Shaping a minibinder for a DUF4376 domain-containing protein

The target is a DUF4376 domain-containing protein, or possibly one domain of it. The binding site spans several beta strands and a neighboring helical surface, and the binder is a 64-residue minibinder.

Target sequence: MAKAKNTYSWNCKTVDCYPSKDDNTDVVYNIHWRYTCTSDKVDAESNPYTATIIGTQVISTDDITDFIPFSDLTNAKVTEWCESALGAEKVDEMKSNLDAQIAEKINPTSVTLSVSE

Starting binder: QNSNYMMFSSDDKEELAEQFKKAFLEGDGEEFLKQFKKLYDLVDDIFSEEEFEKLYEELKELLQ

Backbone model:
Amino acid sequence: MAKAKNTYSWNCKTVDCYPSKDDNTDVVYNIHWRYTCTSDKVDAESNPYTATIIGTQVISTDDITDFIPFSDLTNAKVTEWCESALGAEKVDEMKSNLDAQIAEKINPTSVTLSVSE
Amino acid sequence: QNSNYMMFSSDDKEELAEQFKKAFLEGDGEEFLKQFKKLYDLVDDIFSEEEFEKLYEELKELLQ
Repeated sequence: MAKAKNTYSWNCKTVDCYPSKDDNTDVVYNIHWRYTCTSDKVDAESNPYTATIIGTQVISTDDITDFIPFSDLTNAKVTEWCESALGAEKVDEMKSNLDAQIAEKINPTSVTLSVSE
Repeated sequence: QNSNYMMFSSDDKEELAEQFKKAFLEGDGEEFLKQFKKLYDLVDDIFSEEEFEKLYEELKELLQ
């Protein structure tokens, strides 16, 4: 409660699918995701500081017990698959990485400035 | 544990480009390039299409 409030959200933007596998259509095998941290701190323009990790995650298609047609898939469901495959420890490391990125943006340890004529 | 993933910890254009090049060089460059084309949708708010295509062509030349 006493700490800055960082919130985290997934955006599983696109997926790769097999067009047909085991009598199912558009079977997801790879997830293209973003994981974004938003700080309760804002910059000079009142925009929250944000940091993002992007990546991909292959998932198993060998034992699909409850196939979901692509038209019924949601970000929430694909997120469940992504987090299950990555594992809780990896997601915790990602949160720590994002926290560090946010901290660096708020208080940079170095800056690069251009010299003009 | 899950060796079938890619992860890039930055939303800065120059840092991402360096991370992409590192992943290309450290792994299977041909396989990376196949996956790289699919990454544009993840970074279209960071790279213009032209910038991303230029980076792709730079990596492609490294295979040759």

The binder's first strand runs alongside target residues Ile54 to Val58, while its second helix lies near target Lys13, His32 and Arg34. All structures and binding outcomes here come from computer prediction, not from experiments. Each variant is compared with the parent, the best design so far.

Problem: Binder Asn4 pairs its backbone with target Val58, and binder Met6 pairs with target Thr56. What do N4I and M6L do?

Solution: Predicted affinity is lower. The strand slips along the target, so that Ile4 pairs with Thr56 and Leu6 with Ile54. This new register probably fits less well.

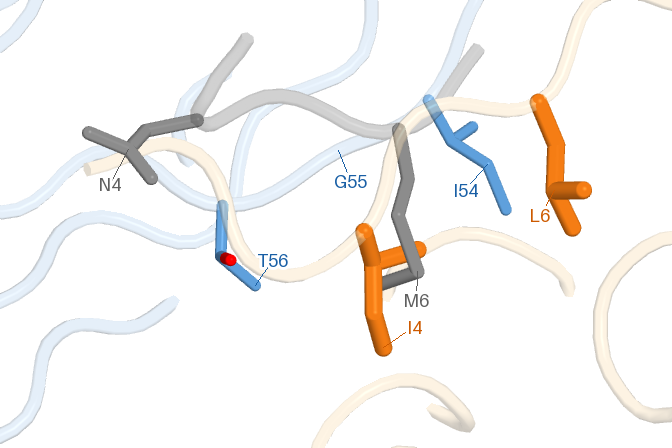
M6L and N4I near target Ile54, Gly55 and Thr56, with the old binder laid onto the new pose, old side chains gray, new ones orange and target residues blue. Each close-up shows one of several predicted models, with close polar atoms joined by dashes; the text goes by what most predictions agree on, which may be fewer bonds.

Problem: Binder Asp11 hydrogen-bonds to target Thr52 and forms a salt bridge with target Lys105, while Phe20 in the binder's first helix rests on target Ile54. How do D11E and F20L fare?

Solution: They are predicted to be severely damaging. No reliable binding arrangement emerges, so contacts cannot explain the loss.

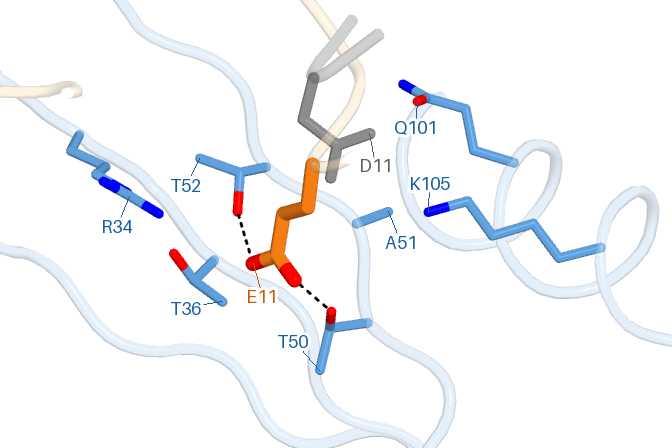
D11E near target Thr52, Gln101 and Lys105.

Problem: Binder Met6 lies against target Thr56, and binder Asp44 forms a salt bridge with target Lys13. What about M6L with D44E?

Solution: The pair is predicted to be tolerated, with no clear gain, so the parent stays. Leu6 keeps the backbone bonds to Thr56 and Glu44 keeps the salt bridge, which suggests that either acid can serve.

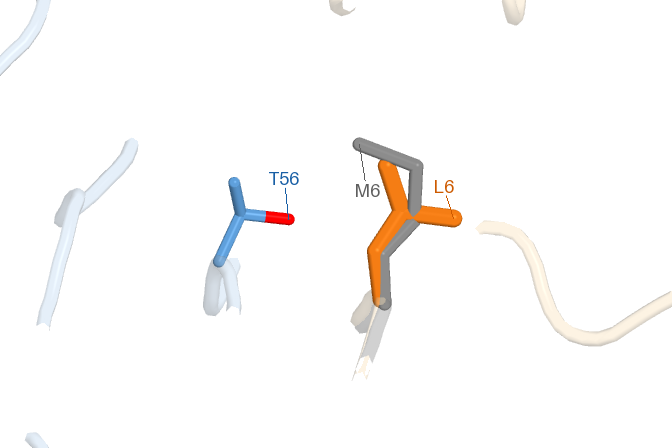
M6L beside target Thr56.

Problem: Binder Ser9, on the strand, hydrogen-bonds to target Gln101, and Ser10, in the following loop, only grazes target Thr52 and Gln101. What follows from S9L and S10R?

Solution: Predicted affinity is much lower. Leu9 pairs with Thr52, Arg10 bonds to Gln101, and binder Tyr5 takes over the pairing with target Thr56. The strand has slid out of register, a likely cause of the loss.

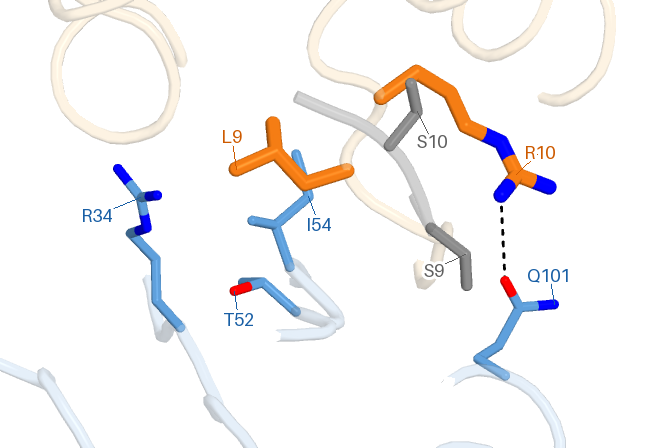
S9L and S10R near target Thr52, Ile54 and Gln101, with the old binder laid onto the new pose.

Problem: How do S9I and S10V fare at those same two serines?

Solution: Predicted affinity is higher, and this variant becomes the parent. Ile9 makes only light contact, but Val10 pairs its backbone with target Thr52 and nestles against Thr52 and Ile54, while binder Asp11 lets go of Thr52. Beta-branched residues favor extended backbones, so the two may help lengthen the strand pairing.

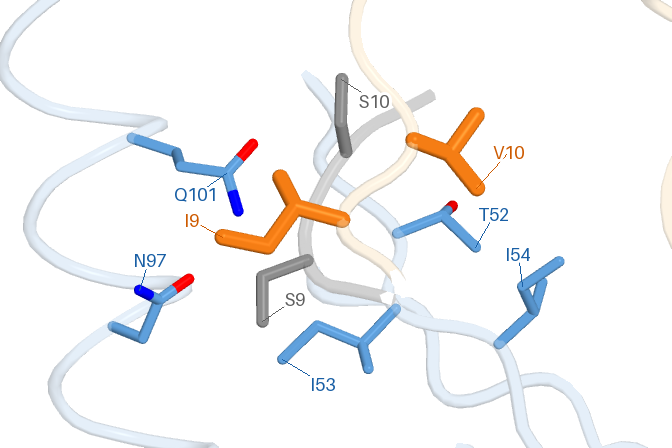
S10V and S9I near target Thr52, Ile54, Asn97 and Gln101.

Problem: In the binder's second helix, Leu39 brushes target Thr56, and Leu42 sits among target Lys13, His32, Trp33 and Ile54, with a backbone bond to Arg34. What do L39D and L42P do?

Solution: Predicted affinity is far lower, and the binder cannot be placed with confidence. Proline disrupts helices and aspartate puts charge where a leucine was, so either could be responsible.

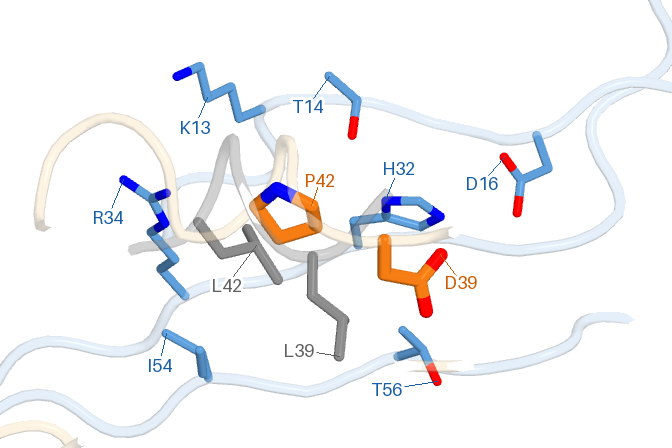
L42P and L39D near target Lys13, His32, Arg34 and Thr56.

Problem: Binder Asn2 has no lasting contact with the target, whereas Asn4 hydrogen-bonds to target Gln57 and Val58. What happens with N2P and N4I?

Solution: The pair is predicted to be very damaging. Neither new residue holds on to the target, and binder Met6 loses a bond to Thr56. This end of the strand appears to fray.

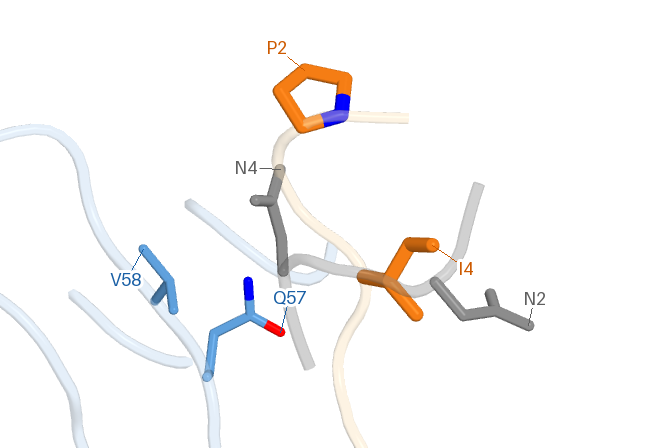
N4I and N2P near target Gln57 and Val58.

Problem: Binder Gln35 sits at the fringe of the site, by target Asp16 and Asn30, and binder Leu42 lies against target His32, Trp33 and Ile54. What about Q35M with L42D?

Solution: Predicted affinity is much lower. Met35 stays peripheral. Asp42 hydrogen-bonds to His32 but gives up Trp33 and Ile54, and binder Lys38 loses its packing against target Asp16 and His32. A charged group probably suits this partly nonpolar patch poorly.

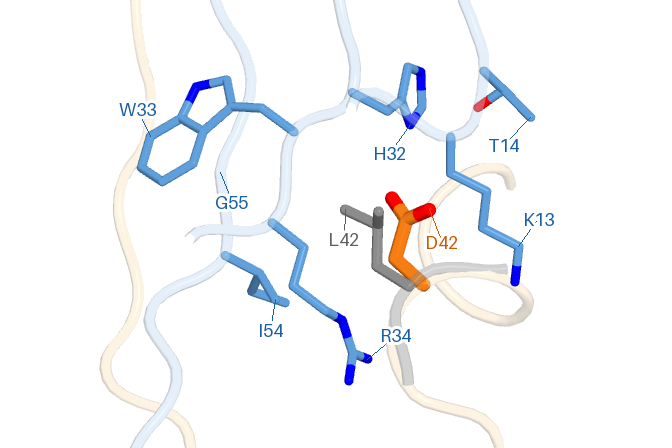
L42D near target His32, Trp33, Arg34 and Ile54.

Problem: Binder Met6 and Phe8 pair with, and lean against, target Thr56 and Ile54 respectively. How do M6Y and F8Y fare?

Solution: Together they are predicted to be highly damaging. Tyr8 keeps its hold on Ile54, but Tyr6 loses the bonds to Thr56, and binder Asn4 and Tyr5 lose contacts too. The added bulk may pry the strand away.

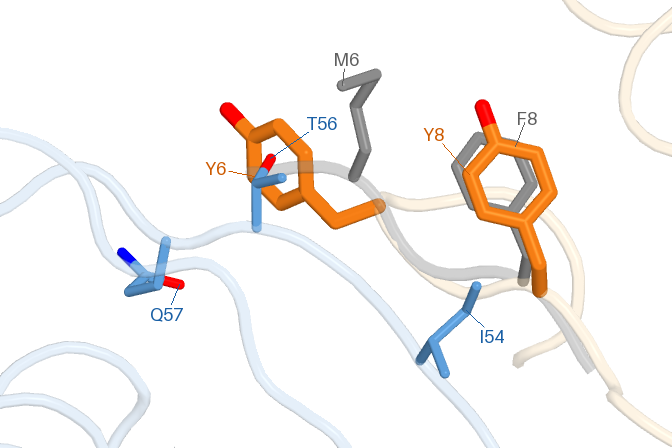
M6Y and F8Y near target Ile54, Thr56 and Gln57.

Problem: Binder Met6 lies against target Thr56, and binder Asp41, in the second helix, has a backbone hydrogen bond with target Lys13. What do M6L and D41H do?

Solution: Predicted affinity is lower. His41 keeps the bond, and Leu6 keeps its backbone pairing but has less contact with Thr56. Since M6L is tolerated alongside D44E, histidine is the likelier cause, though the contacts do not show why.

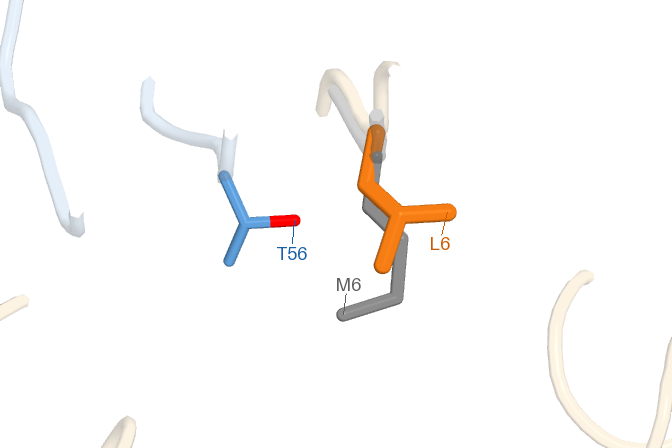
M6L next to target Thr56.

Problem: Binder Phe8 and Leu42 both touch target Ile54, one from the strand and one from the helix. What follows from F8V and L42Y?

Solution: Predicted affinity is far lower, with no dependable placement of the binder. Shrinking one side chain and enlarging the other may upset the fit around Ile54.

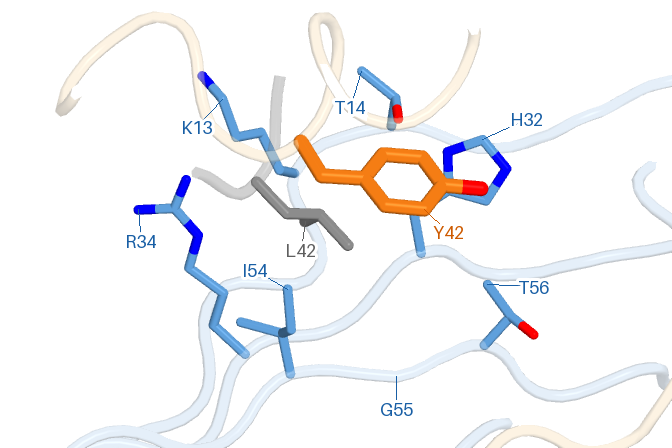
L42Y near target Lys13, His32, Arg34 and Ile54.

Problem: Phe24, in the binder's first helix, has no persistent target contact, and binder Asp41 bonds to target Lys13. How do F24L and D41T fare?

Solution: They are predicted to be advantageous, and this variant becomes the parent. Thr41 keeps the bond and adds packing against target Thr14, plausibly helped by its methyl group. Leu24 stays off the interface but could contribute through the binder's fold.

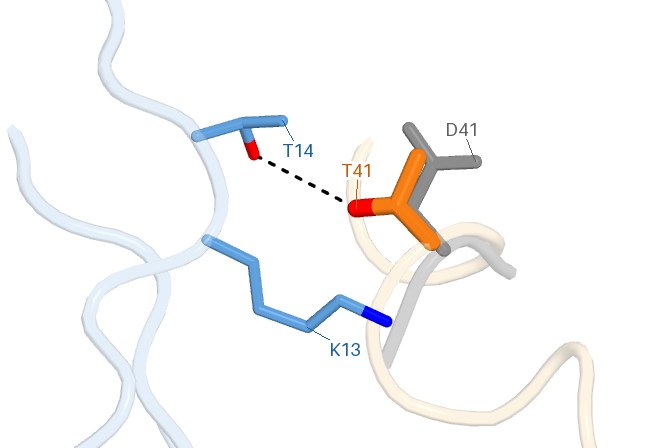
D41T beside target Lys13 and Thr14.

Problem: Binder Tyr5 rests on target Gln57 and hydrogen-bonds to target Lys90, while binder Tyr40 makes no regular contact. What about Y5N with Y40W?

Solution: Predicted affinity is lower. Trp40 remains clear of the target. Asn5 still touches Gln57 and bonds to target Val58, but seems too short to reach Lys90. Binder Asn4 also loses its pairing with Val58, and Asp44 its salt bridge.

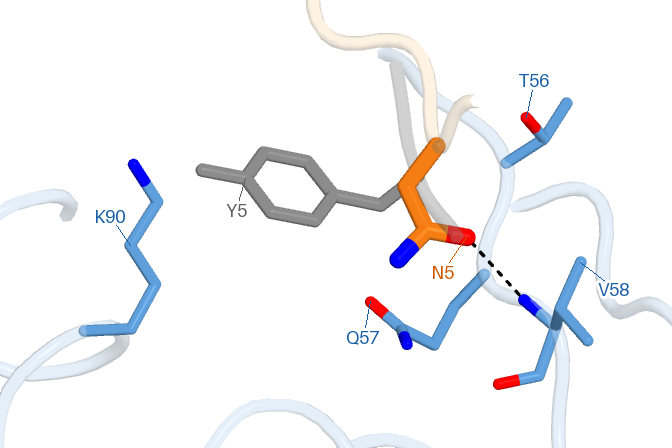
Y5N near target Gln57, Val58 and Lys90.

Problem: Binder Met7 reaches target Trp33, Lys90 and Met94, and binder Ile9 skims target Thr52, Asn97 and Gln101. What do M7I and I9A do?

Solution: The changes are predicted to be strongly damaging. Ile7 keeps Trp33 and Met94 but trades Lys90 for Ile53, and Ala9 makes only faint contact. Methionine's flexible reach or isoleucine's strand preference at position 9 may be missed, though the modest contact differences do not settle it.

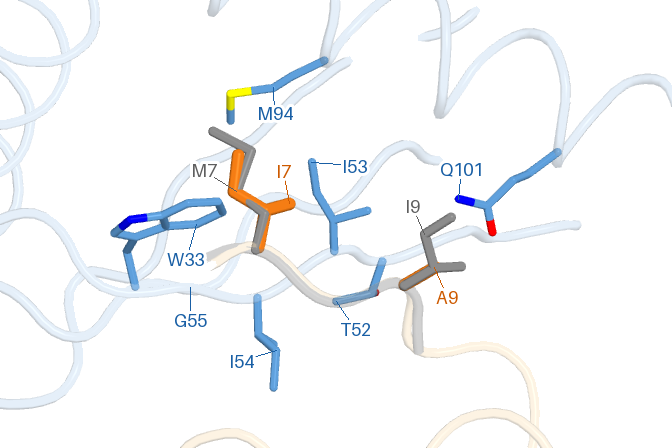
M7I and I9A near target Trp33, Ile53, Met94 and Gln101.

Problem: Binder Phe8 lies against target Ile54, and binder Ile9 lightly touches target Gln101. What happens with F8Y and I9T?

Solution: Predicted affinity is much lower. Tyr8 keeps its contacts and Thr9 settles against Gln101, yet binder Asn4, Tyr5 and Met6 all lose contacts farther along the strand. Both changes add a hydroxyl, and polarity here may unsettle the strand.

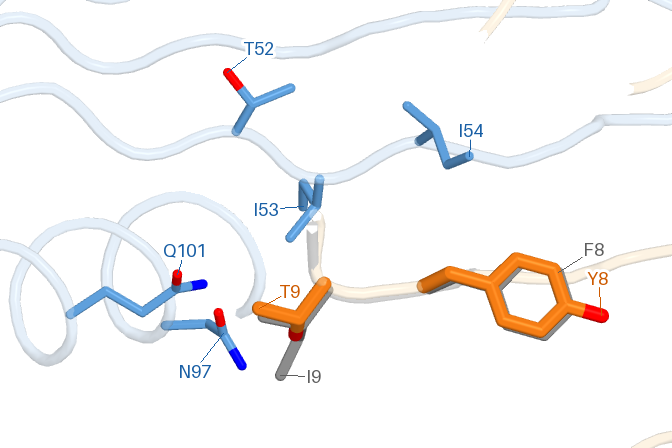
F8Y and I9T near target Ile54, Asn97 and Gln101.

Problem: Binder Met6 pairs with target Thr56, and binder Leu42 is cradled by target Lys13, His32, Trp33, Arg34 and Ile54. How do M6R and L42Y fare?

Solution: They are predicted to be very damaging. Tyr42 gains hydrogen bonds to the backbone of target Lys13, Thr14 and His32 but leaves Ile54. Arg6 loses Thr56, and binder Tyr5 loses Gln57 and Lys90. The new bonds apparently cannot make up for a loosened strand.

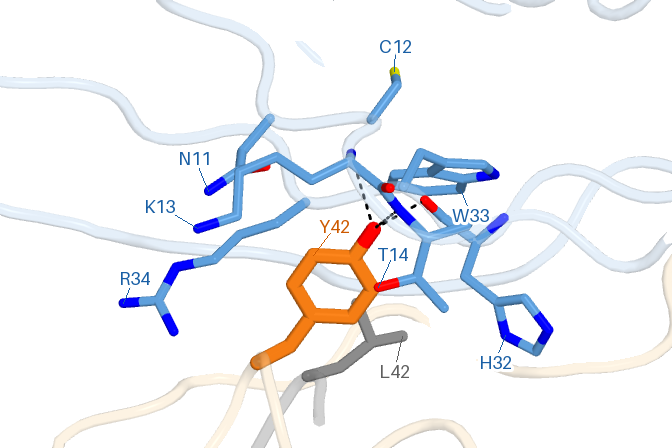
L42Y near target Lys13, Thr14, His32 and Trp33.

The best design overall carries S9I, S10V, F24L and D41T. Its predicted affinity is far higher than that of the starting binder, and its interface is modelled with confidence.

Final binder: QNSNYMMFIVDDKEELAEQFKKALLEGDGEEFLKQFKKLYTLVDDIFSEEEFEKLYEELKELLQ

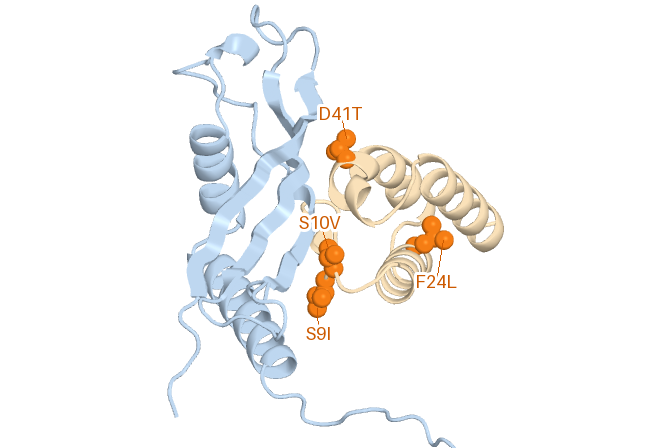
The whole final complex, with the target pale blue, the binder pale orange and side chains that differ from the start as orange spheres.

Because every variant combines two changes, preferences at single positions are inferences. The predictions favor a binder strand held in register, with Asn4, Met6, Phe8 and Val10 pairing with target Val58, Thr56, Ile54 and Thr52. They favor a tyrosine at binder position 5 to reach target Lys90, a flexible methionine at 7 against target Trp33 and Met94, and nonpolar, beta-branched residues at 9 and 10.

On the binder's second helix, they favor leucine at 42 against target His32, Trp33 and Ile54, and threonine at 41 beside target Thr14. Complementary charges flank these, with binder Lys38 meeting target Asp16 and acids at 44 and 45 meeting target Lys13 and Arg34.

The predictions argue against isoleucine at binder position 4, tyrosine or arginine at 6, tyrosine or valine at 8, and proline, aspartate or tyrosine at 42, as well as anything that slides or loosens the strand.